Scientist: What is the target, and where does the binder sit?

Colleague: It is a DUF6984 family protein from Flavobacteriaceae, possibly a single domain. The site is mostly strands and loops, mixing acidic and hydrophobic side chains. All structures and outcomes here are computed, not measured.

Scientist: The target sequence is: MEAKRDLKIEEYQLLENMLKELKEYDFNLNELKVVDMLDGGMGSLYIVNALKTREERKMNKAIIEKQFYDVDDVPISVSINIDTDGNLFELDIWRVDFNPIINFPKYP

The starting antibody Fv, numbered sequentially along each chain, is: VH: QVQLQQSGAELVKPGASVKLSCKASGYTFADYDIYWVKQRPGQGLEWIGEIKPQFGSSNFNEKFKSKATLTVDKSSSTAYMQLSSLTSEDSAVYYCTRGRPGKYWGQGTLVTVSA VL: DIQMTQSPASLSVSVGETVTITCRASENVSFLLAWYQQKQGKSPQLLVYAVDYLLDGVPSRFSGSGSGTQYSLKINSLQSEDFGSYYCQHLHRLPYTFGGGTKLEIK

A model of the two together, with the target as the first chain:
């Protein structure tokens, strides 16, 4: 398991800005721990839960999905996923040509 | 240089289980998900599920959730799929592929379920 | 689950003709759409990803297009090596389902 860490500022900002679009949003981002997902340099994050291990959790659904563009204009898809308990589970980032992202996506 | 080498054909009886392997080489195994795909003779492709080697976690097409179990052995760079309670509907070629998308495919493993 | 409806199921055509194969998704797949070619007895091979990006080495006579729920693969000036089966796949939300396939046969 990769080491868990705090959100970087750009990760916090992306999550915060995307989640602000949801009326039902009430997640607290301030003390989240994350693990870098090994996904070919896409920048995806697993979001740690204090009560359950990853193996005890089940992904439910994406609650918001948005398209961004890398600095070379290649599209990047970003989804925020929750688990079956309704807790944040993953930030899924996918550059559509499957190369590593160049810059982390920024909310416009 | 990326290669996915699958285990050999299987002839099995109804009700049994079979475990298929997919050995990866030419890349860092933990960095990419492995997808499994079913193809019955003369039929199309069905996405079974994926495994994330980093976590050992799986996601399935609901149709296959009780049929298939996915595991990995990171030390040998090998993904496994176990199919349980086999019936004639499970007779197919099974592919592993490095997702997403499936740029690199194994050669397929034929499973034949016969009484 | 997102359903992928592919048409036609089969097509008999001659070398040199232009072919269009379509996929309709039951919901928006946000450009996360791939096309595969499968020759008889072989594994599938990726041709197109993200709707219209050709994999290196794929001939320029292949092109993808579409958005939202409607996508197409076009083959201009068909060659003898293009006969086989073609599948679309969405990669938007789990499960990543395939279309039913299109078998392209020599007339």
């Amino acid at each position: 398991m990769e080491a868990k860490r705090d959100l970087k500022i750009e990760e916090y900002q992306l999550l915060e800005n995307m989640l602000k679009e949801l009326k039902e949003y009430d997640f607290n981002l301030n003390e989240l721990k994350v693990v870098d997902m090994l996904d070919g340099g896409m920048g995806s994050l697993y979001i740690v839960n204090a009560l359950k291990t990853r193996e005890e959790r089940k992904m439910n659904k994406a609650i918001i999905e948005k398209q961004f563009y890398d600095v070379d204009d290649v599209p990047i898809s970003v989804s925020i996923n929750i688990d079956t308990d309704g807790n944040l589970f993953e930030l899924d980032i996918w550059r559509v040509d499957f190369n590593p992202i160049i810059n982390f996506p920024k909310y416009p | 240089q990326v290669q996915l080498q699958q285990s050999g054909a299987e002839l099995v009886k109804p009700g049994a289980s079979v475990k298929l392997s997919c050995k990866a080489s030419g890349y860092t195994f933990a960095d990419y998900d492995i997808y499994w795909v079913k193809q019955r003779p003369g039929q199309g492709l069905e996405w079974i599920g994926e495994i994330k080697p980093q976590f050992g976690s799986s996601n399935f097409n609901e149709k296959f959730k009780s049929k298939a179990t996915l595991t990995v052995d990171k030390s040998s760079s090998t993904a496994y799929m176990q199919l349980s309670s086999l019936t004639s509907e499970d007779s197919a070629v099974y592919y592993c592929t490095r997702g997403r998308p499936g740029k690199y495919w194994g050669q397929g493993t034929l499973v034949t379920v016969s009484a | 689950d997102i359903q992928m409806t592919q048409s036609p199921a089969s097509l008999s055509v001659s070398v040199g003709e232009t072919v269009t194969i379509t996929c309709r998704a039951s919901e928006n797949v946000s450009f996360l759409l791939a096309w595969y070619q499968q020759k008889q007895g072989k594994s599938p091979q990726l041709l197109v990803y993200a709707v219209d990006y050709l994999l290196d080495g794929v001939p320029s006579r292949f092109s993808g297009s579409g958005s939202g729920t409607q996508y197409s693969l076009k083959i201009n000036s068909l060659q003898s090596e293009d006969f086989g089966s073609y599948y679309c796949q969405h990669l938007h939300r789990l499960p990543y389902t395939f279309g039913g396939g299109t078998k392209l046969e020599i007339k």

With that as our reference, how do VH Asp31→Phe, VH Tyr32→His and VL Arg93→Leu fare together?

Colleague: Asp31 makes a backbone hydrogen bond with target Gly40, Tyr32 rests against that glycine, and Arg93 grazes target Glu65. Predicted affinity decreases. Phe31 keeps the bond and adds packing on target Leu38 and Gly40, but His32 only brushes them, and Leu93 barely reaches target Ala62. Losing the tyrosine's packing may outweigh the gain.

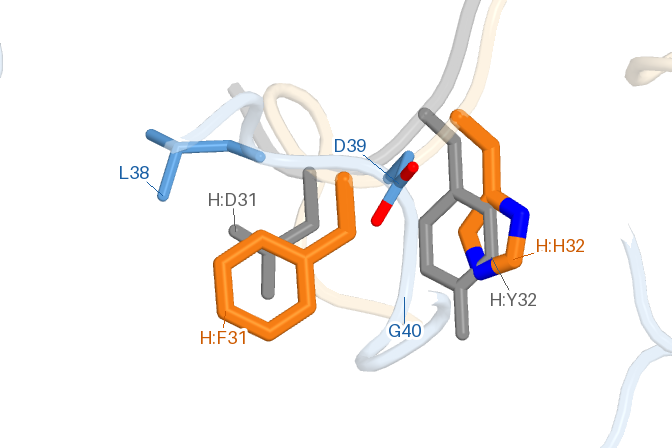
VH Asp31→Phe and Tyr32→His near target Leu38, Asp39 and Gly40, with old side chains gray, new ones orange and target residues blue. Only one of the repeated predictions is pictured each time, with dashes for its possible hydrogen bonds; the text follows the consensus of the predictions, so the two can differ.

Scientist: What about VH Phe55→Arg with VL Tyr53→Phe?

Colleague: Phe55 lies against target Met1, Met37 and Arg54, while Tyr53 skims target Val74 and Pro75. The calculation strongly disfavors this candidate and yields no reliable pose. A positive charge beside target Arg54 is a plausible culprit, though the replacements aren't separated.

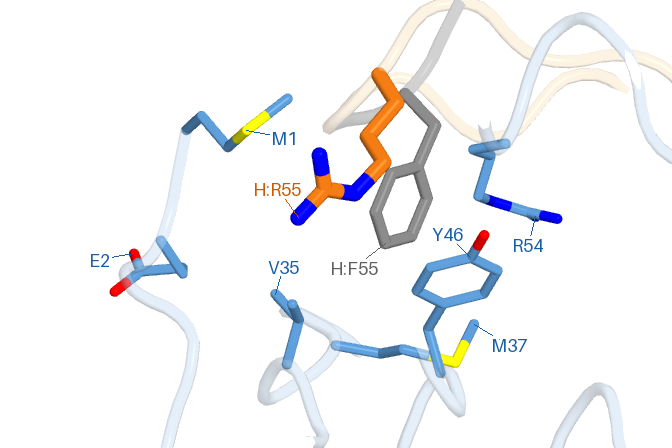
VH Phe55→Arg near target Met1, Met37, Tyr46 and Arg54.

Scientist: And VL Ala50→Asp alone?

Colleague: Ala50, in CDR-L2, sits against target Val96. The replacement is predicted to impair binding severely, leaving the complex without a trustworthy arrangement. In this setting, a carboxylate may be poorly accommodated near the valine and acidic target Asp97.

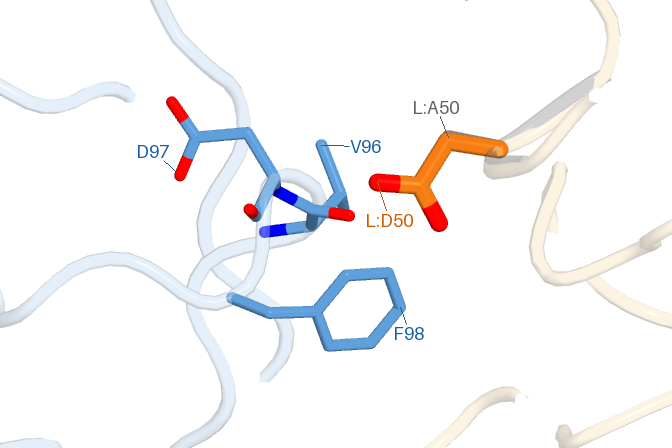
VL Ala50→Asp overlaid on the reference's pose, with target Val96, Asp97 and Phe98.

Scientist: Suppose we combine VH Phe55→Leu and VL Arg93→Asn.

Colleague: Phe55 covers the patch around target Met37, and Arg93 has its faint contact with target Glu65. This candidate is inferior by the score. Leu55 hardly reaches target Arg54, and VL Leu91 loses target Trp94. Asn93 meets target Lys61 and hydrogen-bonds to the Ala62 backbone, but such gains apparently don't repay the lost packing.

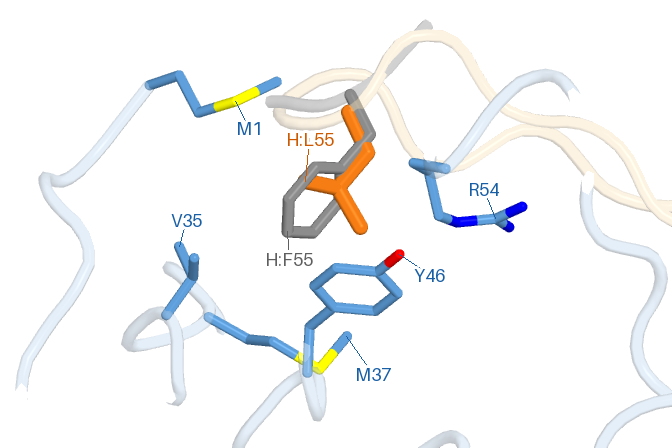
VH Phe55→Leu near target Met1, Met37, Tyr46 and Arg54.

Scientist: What does VL Phe31→Gly do?

Colleague: That CDR-L1 ring leans on target Gln67. Predicted affinity is essentially unchanged. Glycine makes no lasting contact, so the ring probably contributes little. The reference stays.

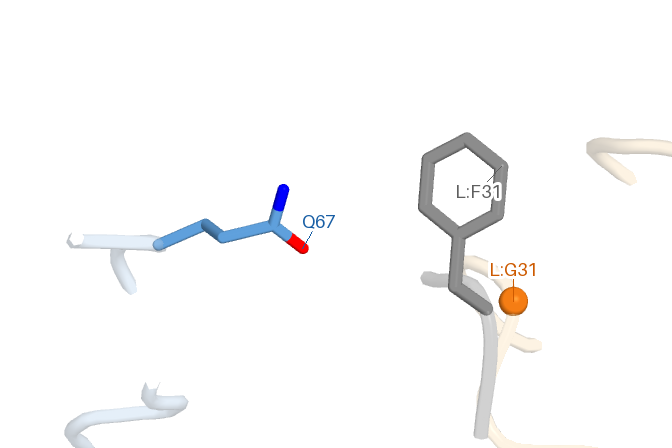
VL Phe31→Gly beside target Gln67.

Scientist: How about VH Asp31→Gln with VH Ser57→Glu?

Colleague: Asp31 has its backbone bond to target Gly40, and Ser57 hydrogen-bonds to target Arg54. Predicted affinity decreases sharply, and no dependable pose emerges. Glutamate might seem a natural partner for arginine, but it could be too long here. Either replacement may be responsible.

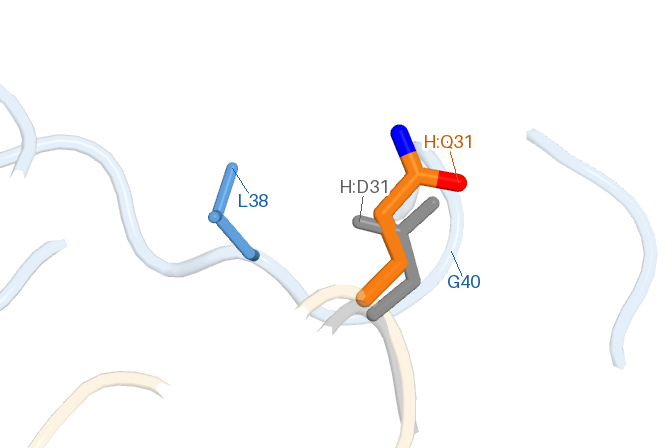
VH Asp31→Gln near target Leu38 and Gly40.

Scientist: And VL Ala50→Ser with VL Leu91→Tyr?

Colleague: Ala50 contacts target Val96, and Leu91, in CDR-L3, contacts target Trp94. The score is about level, so neither is kept. Ser50 maintains the valine contact, Tyr91 only grazes both target residues, and VL Leu32 loses Trp94. The larger ring seems to add no useful packing.

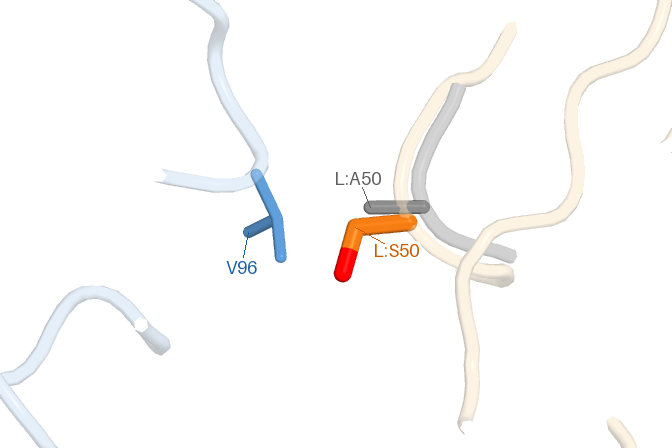
VL Ala50→Ser beside target Val96.

Scientist: What happens with VH Pro101→Leu and VL Tyr53→Arg?

Colleague: Pro101, in CDR-H3, rests on target Phe98, and Tyr53 is only loosely near target Val74 and Pro75. The pair is predicted to improve binding and becomes the reference. Leu101 packs against target Asp97, while Arg53 hydrogen-bonds to the target Asp73 backbone and lies along Val74. VL Leu32 gains target Val96, though VL Tyr49 loses Phe98. Arginine's reach and charge plausibly suit this acidic surface, but the credit can't be divided.

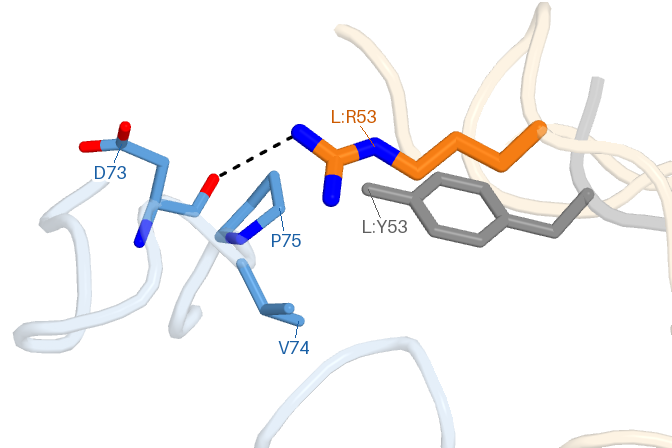
VL Tyr53→Arg near target Asp73, Val74 and Pro75.

Scientist: From there, what about VH Gln54→Arg and VL Tyr49→Ser?

Colleague: Gln54 hydrogen-bonds to the backbone of target Asp36 and Leu38 and nestles against Met37 and Leu38. Tyr49, a framework residue, contacts target Asp97. The candidate is far inferior by the score, with no credible pose. Glutamine's amide can both donate and accept hydrogen bonds, which arginine's side chain cannot, and serine lacks tyrosine's broad face. Either loss could matter.

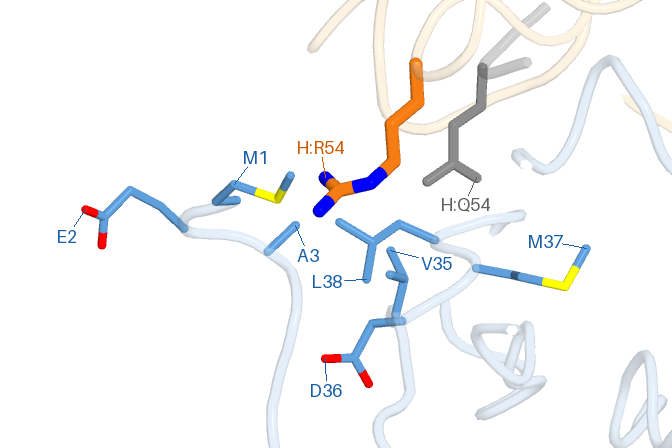
VH Gln54→Arg near target Asp36, Met37 and Leu38.

Scientist: And VH Phe55→Trp by itself?

Colleague: The CDR-H2 phenylalanine still touches target Met1, Met37 and Arg54. Predicted affinity increases, and Trp55 joins the reference. It retains Met37 and Arg54 and trades Met1 for target Tyr46. Elsewhere, VH Lys103 gains a hydrogen bond to the target Asp97 backbone. The broader ring probably fills this patch better, consistent with the setbacks in the leucine and arginine candidates.

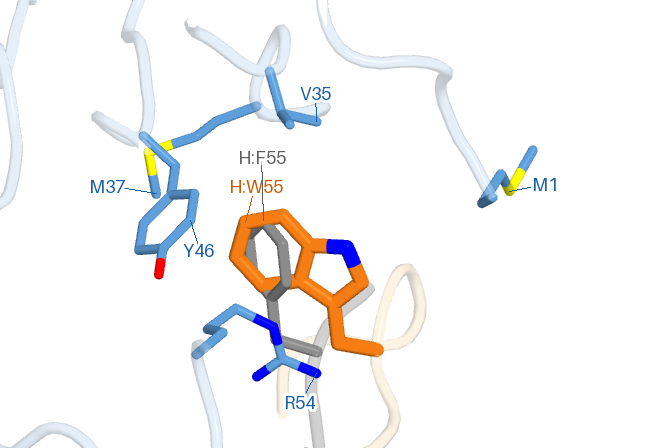
VH Phe55→Trp near target Met37, Tyr46 and Arg54.

Scientist: How do VH Arg100→Lys, VH Leu101→Arg and VL Tyr49→Asp fare?

Colleague: Arg100 forms a salt bridge with target Asp92 and lies against Trp94 and Phe98. Leu101 now contacts target Asp97 and Phe98, and Tyr49 covers target Val96 and Asp97. The combination is heavily disfavored by the calculation. Lys100 keeps the bridge but loses Phe98, Arg101 adds a bond to the Asp97 backbone, and Asp49 makes only glancing contact. VH Lys103 and VL Arg53 lose their bonds to the target backbone. Reduced packing and an acid near Asp97 may both hurt.

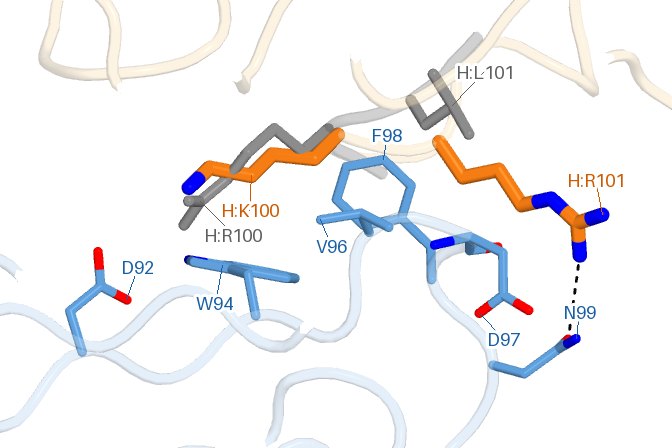
VH Arg100→Lys and Leu101→Arg near target Asp92, Trp94, Asp97 and Phe98.

Scientist: What about Asp31→Ile, Gly99→Arg and Leu101→Ile, all in VH?

Colleague: Asp31 now makes backbone bonds with target Asp39 and Gly40, Gly99 brushes target Phe98, and Leu101 rests on Asp97 and Phe98. These replacements are predicted to impair binding. Ile31 gains target Leu38 but loses the Asp39 bond. Arg99 bonds to the Asp39 and Phe98 backbones, and Ile101 shifts from Asp97 toward target Trp94. Meanwhile, VH Arg100 loses Phe98 and VH Lys103 loses its Asp97 bond, so the new contacts may displace more useful ones.

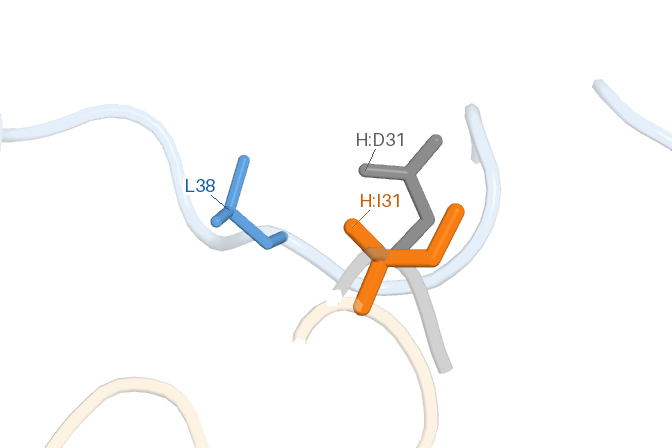
VH Asp31→Ile beside target Leu38.

Scientist: And VH Arg100→Ser alone?

Colleague: That arginine pairs with target Asp92 and lies across Trp94 and Phe98. Predicted affinity decreases drastically, and the pose becomes uncertain. Serine offers neither the charge nor the reach, which suggests that Arg100 anchors the interface.

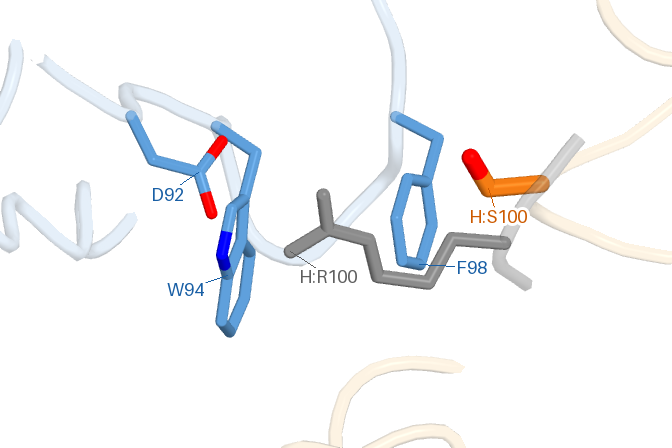
VH Arg100→Ser near target Asp92, Trp94 and Phe98.

Scientist: What does VH Ala30→Val do?

Colleague: Ala30, in CDR-H1, scarcely meets target Leu38. The calculation shows no clear preference, so alanine stays. Valine's contact is just as faint, suggesting a peripheral position.

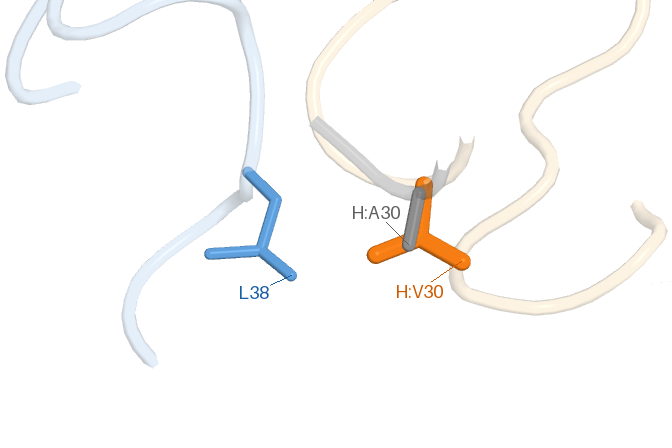
VH Ala30→Val beside target Leu38.

Scientist: How about Val29→Leu, Ala50→Asp and Leu91→Phe, all in VL?

Colleague: Val29 has no persistent target contact, Ala50 touches target Val96, and Leu91 touches target Trp94. This candidate is superior by the score and becomes the reference. Leu29 stays clear of the target, while Asp50 and Phe91 keep their predecessors' partners. VH Asp33 gains packing and a backbone hydrogen bond with target Asp39, and VH Lys103 gains target Phe98. Phenylalanine may suit the tryptophan, but no replacement is isolated. The contacts don't explain why Asp50 is now tolerated, although the nearby VL Arg53, absent earlier, might offset its charge.

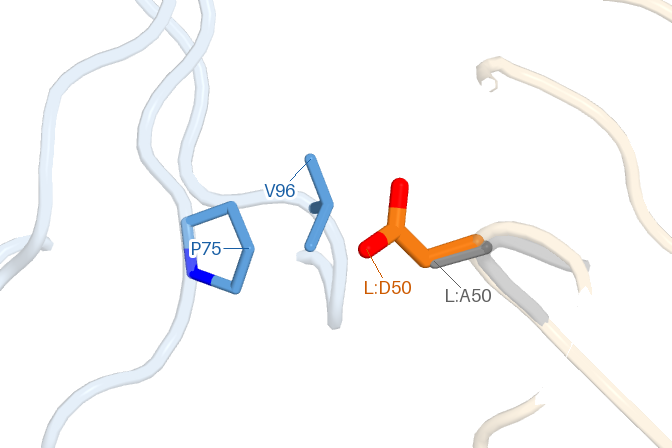
VL Ala50→Asp near target Pro75 and Val96.

Scientist: Which design comes out best overall?

Colleague: That one, with much higher predicted affinity than the start and a confidently modelled interface. It carries VH Trp55 and Leu101, plus VL Leu29, Asp50, Arg53 and Phe91.

Its sequence is: VH: QVQLQQSGAELVKPGASVKLSCKASGYTFADYDIYWVKQRPGQGLEWIGEIKPQWGSSNFNEKFKSKATLTVDKSSSTAYMQLSSLTSEDSAVYYCTRGRLGKYWGQGTLVTVSA VL: DIQMTQSPASLSVSVGETVTITCRASENLSFLLAWYQQKQGKSPQLLVYDVDRLLDGVPSRFSGSGSGTQYSLKINSLQSEDFGSYYCQHFHRLPYTFGGGTKLEIK

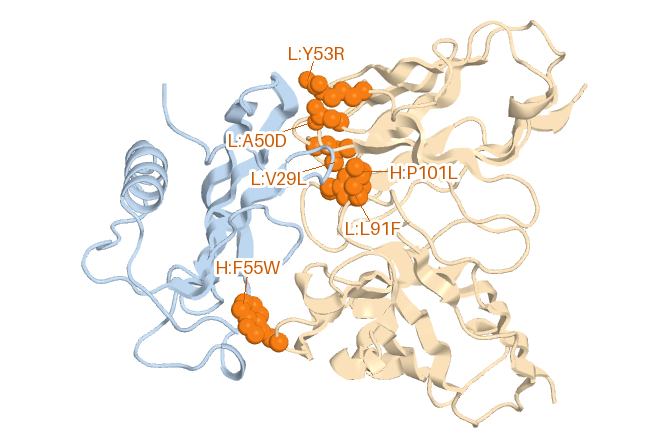
The whole final complex, with the target pale blue, the binder pale orange and side chains that differ from the start as orange spheres.

Scientist: So what does this target want from a binder?

Colleague: The predictions favor a long, positive side chain at VH 100, with arginine pairing with target Asp92 and covering Trp94 and Phe98. They also favor a large aromatic at VH 55, against target Met37, Tyr46 and Arg54. Those positions have the clearest evidence from single replacements.

Around them, the favored design surrounds target Trp94 and the Val96 to Phe98 loop with hydrophobic or aromatic side chains: VH Leu101 and VL Leu32, Tyr49 and Phe91. VH Gln54, VH Lys103 and VL Arg53 hydrogen-bond to the target backbone, and VH Asp31 and Tyr32 hold the loop at target Gly40. VH 30 and VL 31 appear more forgiving.

The calculations argue against shortening VH Arg100 and, less directly, against a smaller or positive residue at VH 55, or giving up VH Gln54 or VL Tyr49. Acids call for care on this acidic surface: VL Asp50 is tolerated only alongside other replacements, and VH Asp33 remains close to the like charge of target Asp39.